The target is a cupin domain-containing protein from Gammaproteobacteria, annotated as an (S)-ureidoglycine aminohydrolase. The binding site covers several of its strands and nearby loops, along with the N-terminus.

Target sequence: MAPERCLRGQPEQTLWNQFQDSTKQMLSGIWECTEGKWNADYSSKNEFCHILAGKVVLTDEAGGASTFSVGDSFVIPAGFVGTWEVLEPVRKLYVIVTPN

The starting antibody Fv: VH: QVQLVESGGGVVRPGRSLRLSCAASGFTFSGYPMNWVRQAPGKGLEWVAYIFELLDIEYYRDSVKGRFTISRDDSKNTLYLQMNSLRTEDTAVYYCARDGDNDDDDYDFLNSLAVWGLGTTVTVSS VL: DIVMTQSPLSLSVTPGEPASISCRSSQSVVLSNGYNYLDWYLQKPGHSPQLLIYLASNRASGVPDRFSGSGSGTEYTLKISRVEAEDVGVYYCMQNLPPPYTFGQGTKLEIK

Predicted structure:
């Protein structure tokens, strides 16, 4: 993430993009990230996440916080604005779908 | 027609800054990871930086970390490279490249540099 | 960083004859999905690089079928079955596991 979006720490991401479909609307792969916190904006995408390791918190603009850890699945819907926080180094399976 | 056009190169002294731009057209810019790749005179290709907006991720080669910043403005279909504290070893032609697929009927993966710009020349000398 | 080593670094070929270029990586570029994250690029004199082969063996759009790629793990080969004058330039392999991406040193192909 851009340094100006980083709120705490120096999170380091590793991304293995494994698939994009022919319509360019869907992609999937594996993502890892070290501890940190940053501003997130999902104005143009939906994301399915399945946590394979670690622990994260997503907090919306109203202060509503949701914590996810190993074995959890969730969707971050288009229009989400808030923060990602990695509390323990995380690995996730992701599927991102963009509107056409 | 898919096209990438770099600009902003020039001649500068060591320690100065330059901002490169890459104007994109003919495709949906916001959907693609983007890269900068450079080539020093008479030398091979060297990857410099990567940005993938959908996962809010940027990567840099070690020799430019802390000095260079990759960014993009999807409303202007433009990729940027802010180059600070330039050194003589940064002298090169800088290409922007679209990371990702061939748009034809094949399954595509996001890691191949399928579209390249024409390049812009940066010369850092005293 | 994964170091990519090409051989030979220079190649002079009579038109119509085959050519072969090898690329070795310092560690495997195969991901758990089974794919080989290895591309081949050609830079013709005075031009930008162009993608020839992706995922070790797939030809990019518009690339003639005289170009073929093969290999797995740490060893990869680009073959040109019959070299033509338009094939002159510098050939690069690149590993494209997650960044940093790294290129080989290049192989200059010339016509004899």
């Amino acid at each position: 993430m851009a340094p100006e979006r980083c709120l705490r720490g120096q999170p380091e991401q590793t991304l293995w993009n494994q698939f994009q479909d022919s319509t360019k609307q869907m992609l999937s792969g594996i993502w890892e990230c070290t501890e940190g916190k940053w501003n997130a904006d999902y104005s143009s995408k939906n994301e399915f996440c399945h946590i394979l390791a670690g622990k994260v918190v997503l907090t919306d603009e109203a202060g509503g916080a949701s914590t996810f850890s190993v074995g959890d699945s969730f969707v971050i819907p288009a229009g989400f604005v808030g923060t990602w926080e990695v509390l323990e180094p995380v690995r996730k399976l992701y599927v991102i779908v963009t509107p056409n | 027609q898919v096209q990438l056009v770099e600009s902003g190169g020039g001649v500068v002294r060591p320690g100065r800054s330059l901002r490169l731009s890459c104007a994109a057209s003919g495709f949906t810019f916001s959907g693609y990871p983007m890269n900068w790749v450079r080539q020093a005179p008479g030398k091979g290709l060297e990857w410099v930086a990567y940005i993938f907006e959908l996962l809010d991720i940027e990567y840099y080669r070690d020799s430019v970390k802390g000095r260079f910043t990759i960014s993009r403005d999807d409303s202007k279909n433009t990729l940027y490279l802010q180059m600070n504290s330039l050194r003589t070893e940064d002298t090169a032609v800088y290409y922007c490249a679209r990371d990702g697929d061939n748009d034809d009927d094949d399954y595509d993966f996001l890691n191949s540099l399928a579209v390249w710009g024409l390049g812009t020349t940066v010369t850092v000398s005293s | 960083d994964i170091v990519m080593t090409q051989s030979p670094l220079s190649l002079s070929v009579t038109p119509g004859e085959p050519a072969s270029i090898s690329c070795r990586s310092s560690q495997s570029v195969v991901l758990s999905n089974g794919y080989n994250y290895l591309d081949w690029y050609l830079q013709k004199p005075g031009h930008s690089p162009q993608l020839l082969i992706y995922l070790a063996s797939n030809r990019a759009s518009g690339v003639p079928d005289r170009f073929s790629g093969s290999g797995s793990g740490t060893e990869y080969t680009l073959k040109i079955s019959r070299v033509e004058a338009e094939d002159v330039g510098v050939y690069y392999c690149m590993q494209n596991l997650p960044p940093p991406y790294t290129f080989g040193q290049g192989t200059k192909l010339e016509i004899k």

Numbering runs sequentially along each chain. Antibody residues carry a VH or VL label, and unlabelled residues belong to the target. At the outset, CDR-H2 reaches M1, R5, Q13 and a hydrophobic patch around L15, Y94 and I96. CDR-H3 lies along N17 to Q20, and VL covers W16. All structures and binding effects here are computed, and none has been measured.

What does VH L110P do in CDR-H3?

Prediction: It is tolerated, leaving the starting design as the running best. Leucine rests against N17 and Q20, whereas proline makes no lasting contact, so that packing appears dispensable.

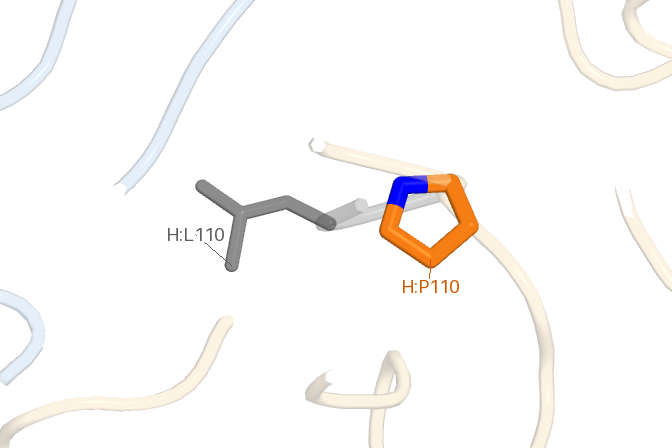
VH L110P with the old binder laid onto the new pose, the old side chain gray and the new one orange; target residues, blue in close-ups, are too distant to appear. These views use one predicted model apiece and draw its polar contacts as dashes; the text goes by what most predictions agree on, which may be fewer bonds.

How do VH I57F, VL L31H and VL P98Q fare together?

Prediction: This mutant scores below the running best and is dropped. VH I57 normally sits against Q13 and L15, VL L31 against W16, and VL P98 against T14 and W16. Two more polar side chains may suit the tryptophan poorly, but the mutant cannot be placed reliably, and no single change can be blamed.

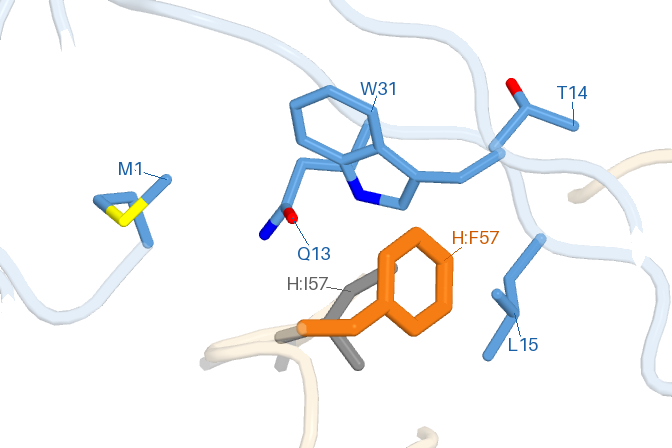
VH I57F with target M1, Q13, T14, L15 and W31.

What about VH I57F alone?

Prediction: Computed binding holds level, and isoleucine stays. The ring keeps Q13 and L15 and adds T14, while VH Y59 loses its hydrogen bond to the L15 backbone. The previous setback therefore probably involves the VL changes, alone or in combination with this one.

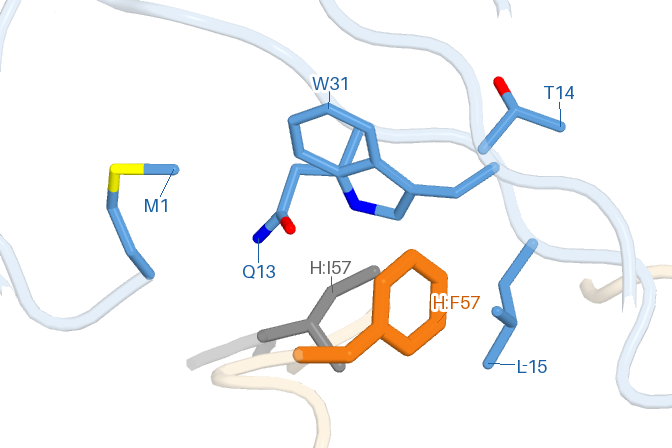
VH I57F beside target M1, Q13 to L15 and W31.

And VH I57Q, at the same position?

Prediction: Computed binding goes down sharply, so the change is discarded. No reliable pose emerges to show what replaces the contacts with Q13 and L15. Since isoleucine and phenylalanine both serve, the likely requirement is a hydrophobic side chain beside L15, which glutamine's polar amide cannot supply.

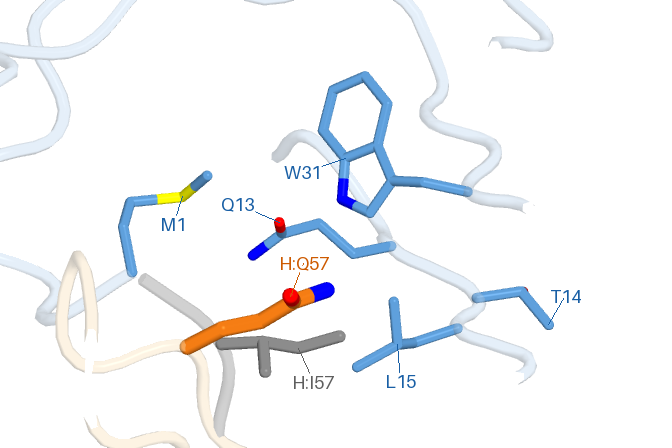
VH I57Q laid onto the earlier design's pose, with target M1, Q13 to L15 and W31.

What happens with VH F109Y, VH L110Q and VH N111D?

Prediction: The trio is tolerated but not carried forward. Tyrosine preserves phenylalanine's packing with Q18 and F19 and adds a hydrogen bond to the Q18 backbone. Glutamine gives up leucine's contacts, and aspartate, like asparagine, only grazes N17. Keeping an aromatic ring may be what matters in this stretch.

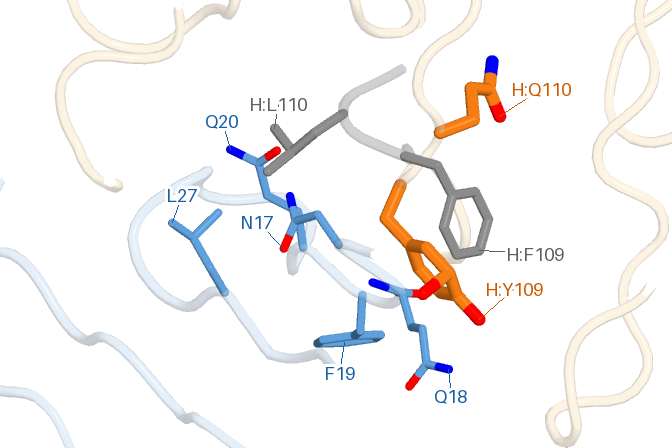
VH F109Y and VH L110Q with target N17 to Q20 and L27.

How does VH N111I compare?

Prediction: It scores alongside the running best, which stands. Asparagine's faint touch on N17 gives way to no stable contact. Nearby, the salt bridge to K24 passes from VH D101 to VH D108, perhaps an even trade.

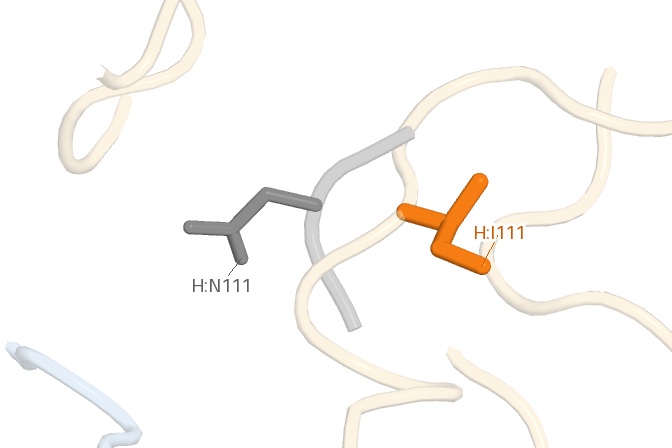
VH N111I, with the old binder laid onto the new pose and no target residue in range.

What follows from VH F52L in CDR-H2?

Prediction: Computed binding is essentially unchanged, and phenylalanine is retained. Leucine leans on L27 as the ring does, and VH L54 now reaches it too. This contact does not seem to require an aromatic residue.

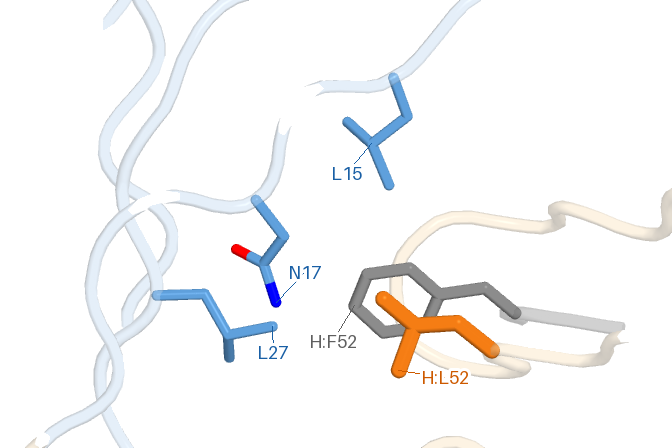
VH F52L with target L15, N17 and L27.

Where do VH F52N, VH I57F and VL L31Q leave the design?

Prediction: The mutant roughly ties with the running best and does not replace it. Asparagine loosens the contact with L27, glutamine only brushes W16 and Q18, and phenylalanine again adds T14. New contacts from neighbours, including VH L54 with L27 and VL L97 with W16, may compensate for the looser packing.

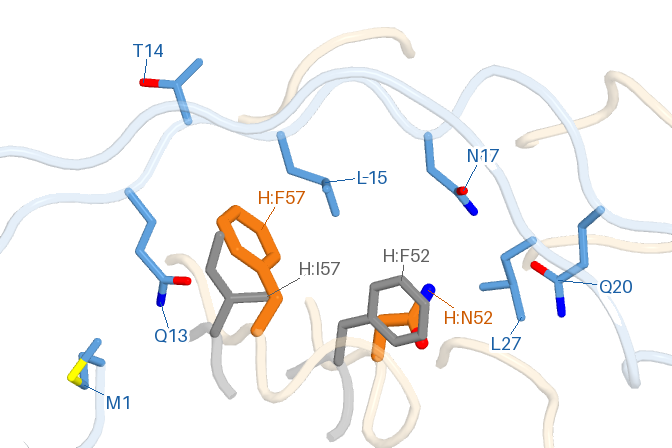
VH I57F and VH F52N with target M1, Q13 to L15, N17, Q20 and L27.

What is the effect of VH Y50E, VH D56G and VL P98T?

Prediction: The combination is severely damaging in silico and is set aside. VH Y50 has no stable contact to lose, and VL P98 lies against T14 and W16. VH D56 forms a salt bridge with R5 and backbone hydrogen bonds with M1 and Q13. Glycine removes that charge and may loosen the loop, but with three changes and no trustworthy pose, the cause remains open.

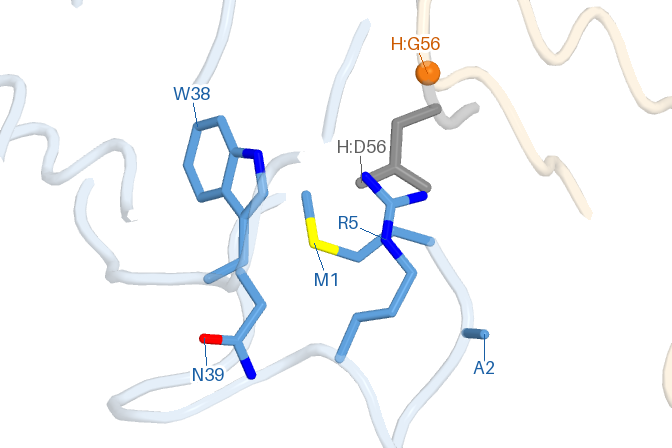
VH D56G with target M1, A2, R5, W38 and N39.

What does VL P98Y do in CDR-L3?

Prediction: Computed binding goes up, making this the running best. Tyrosine meets T14 and W16 just as proline does, possibly offering the tryptophan a broader surface. VL N33 also gains contact with I30 and VL Y35 with Q18, although the VH D101 salt bridge to K24 is lost.

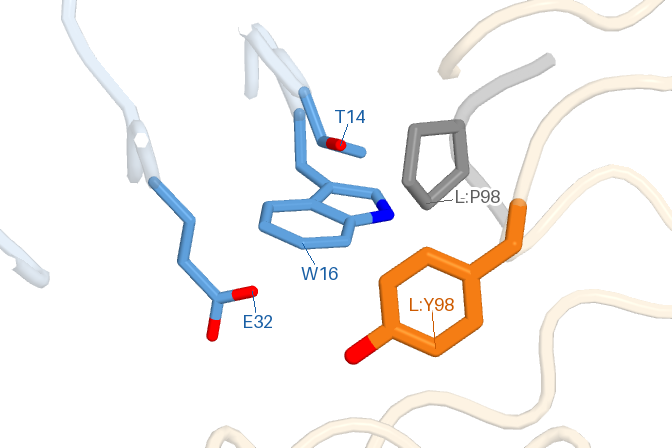
VL P98Y with target T14, W16 and E32, the old binder laid onto the new pose.

How does VH E53H fare on this background?

Prediction: The change is neutral and is not kept. Neither glutamate nor histidine engages the target consistently, which probably explains why removing the negative charge matters so little.

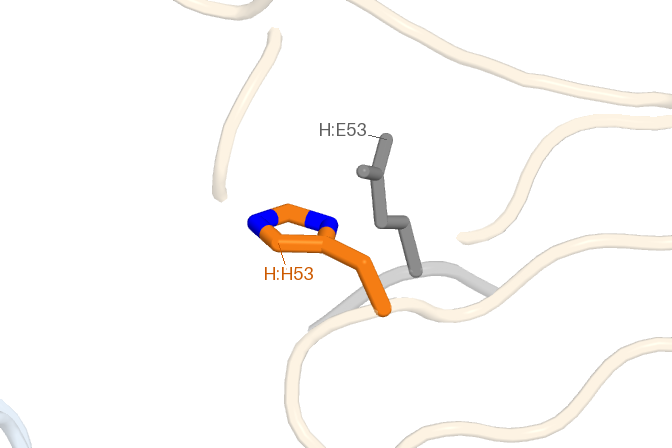
VH E53H, with no target residue near enough to draw.

What comes of VH G31N, VL L31Q and VL Y98P?

Prediction: This mutant outperforms the running best in silico and takes its place. In CDR-H1, glycine's backbone hydrogen bond to Q20 gives way to asparagine packing against K24. VL Q31 keeps leucine's contact with W16, and its amide adds a hydrogen bond to Q18. The restored VL P98 still touches W16.

Because tyrosine scores above proline when tested alone, the two new amides are plausible sources of the gain. Neither is isolated, however, and VL L31Q also appears in an earlier neutral mutant.

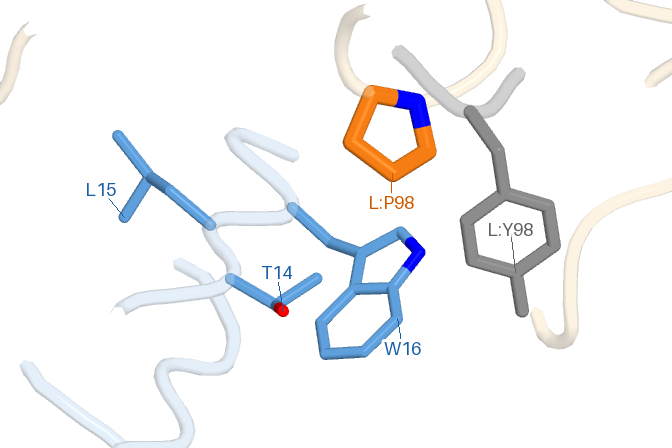
VL Y98P with target T14, L15 and W16, the old binder laid onto the new pose.

What about VH D56M?

Prediction: It underperforms in silico, so aspartate remains. Methionine lies against R5 and A40 and keeps the backbone hydrogen bond to Q13, but forfeits the R5 salt bridge and the hold on M1. VH E53 and VH E58 pair with R5 instead, and the latter also lets go of M1. Aspartate thus seems to help organize the grip on the target's N-terminus.

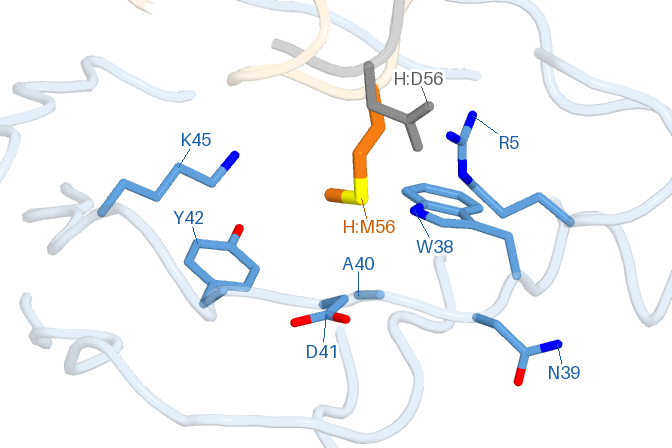
VH D56M with target R5, W38 to Y42 and K45.

How do VH N31Q, VH L55F and VH Y59W work together?

Prediction: Computed binding goes down, and none is retained. Glutamine stays on K24 and adds a hydrogen bond to its backbone. Phenylalanine extends leucine's contacts with L15 and I96 to W31 and Y94. Tryptophan touches T14 and keeps tyrosine's hydrogen bond to the Q13 backbone, but loses the one to L15. The extra bulk may disturb the fit, though the contacts do not identify a culprit.

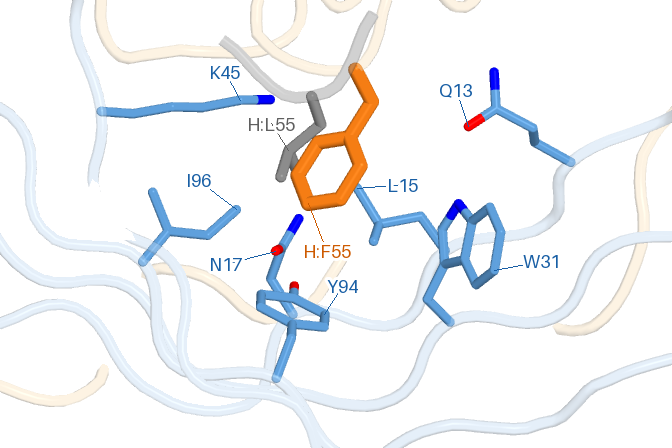
VH L55F with target residues including L15, W31, Y94 and I96.

What does VH D108V do in CDR-H3?

Prediction: The change is predicted to be advantageous and joins the running best. Both aspartate and valine merely skim Q18, so direct contacts do not explain the result. VH G100 gains a backbone hydrogen bond to K24, suggesting that the uncharged, branched side chain may help the loop settle differently.

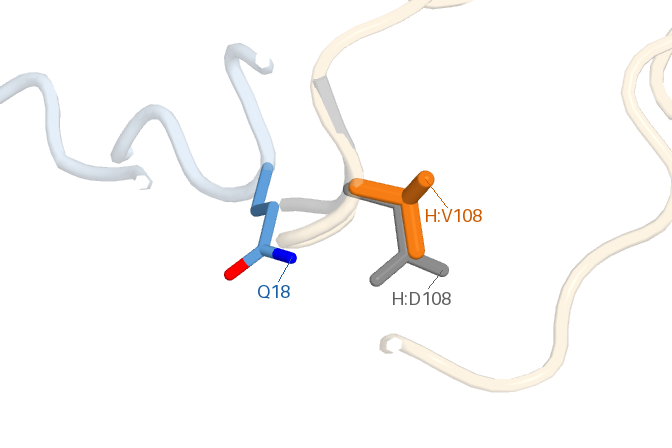
VH D108V beside target Q18.

The overall best design carries VH G31N, VH D108V and VL L31Q. Its computed binding is far above that of the start, and its interface is modelled with confidence.

Final sequence: VH: QVQLVESGGGVVRPGRSLRLSCAASGFTFSNYPMNWVRQAPGKGLEWVAYIFELLDIEYYRDSVKGRFTISRDDSKNTLYLQMNSLRTEDTAVYYCARDGDNDDDDYVFLNSLAVWGLGTTVTVSS VL: DIVMTQSPLSLSVTPGEPASISCRSSQSVVQSNGYNYLDWYLQKPGHSPQLLIYLASNRASGVPDRFSGSGSGTEYTLKISRVEAEDVGVYYCMQNLPPPYTFGQGTKLEIK

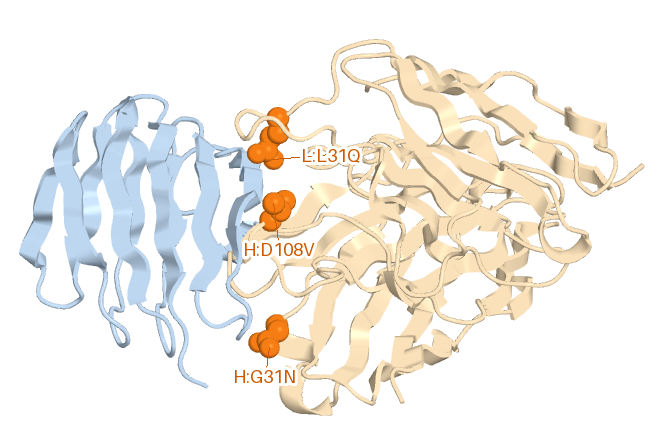
The final complex, with the target pale blue, the binder pale orange and side chains that differ from the start as orange spheres.

For this target, the predictions favor a CDR-H2 that combines hydrophobic packing with polar anchors. VH L54, VH L55 and VH I57 cover the patch formed by L15, L27, Y94 and I96. Acidic VH D56 pairs with R5 and, together with VH E58, holds M1, while VH Y59 hydrogen-bonds to the backbone of Q13 and L15.

Elsewhere they favor an aromatic ring at VH 109 against Q18 and F19, and proline or tyrosine at VL 98 against W16. The top design also places amides at VH 31 and VL 31, beside K24 and Q18 respectively, and valine at VH 108. VH 52, 53, 110 and 111 look permissive among the residues tried.

The changes to avoid are polar glutamine at VH 57 and loss of the aspartate at VH 56. With less certainty, since they are tested only in combinations, the predictions also discourage glutamine or threonine at VL 98 and enlarging VH 31, 55 and 59 together.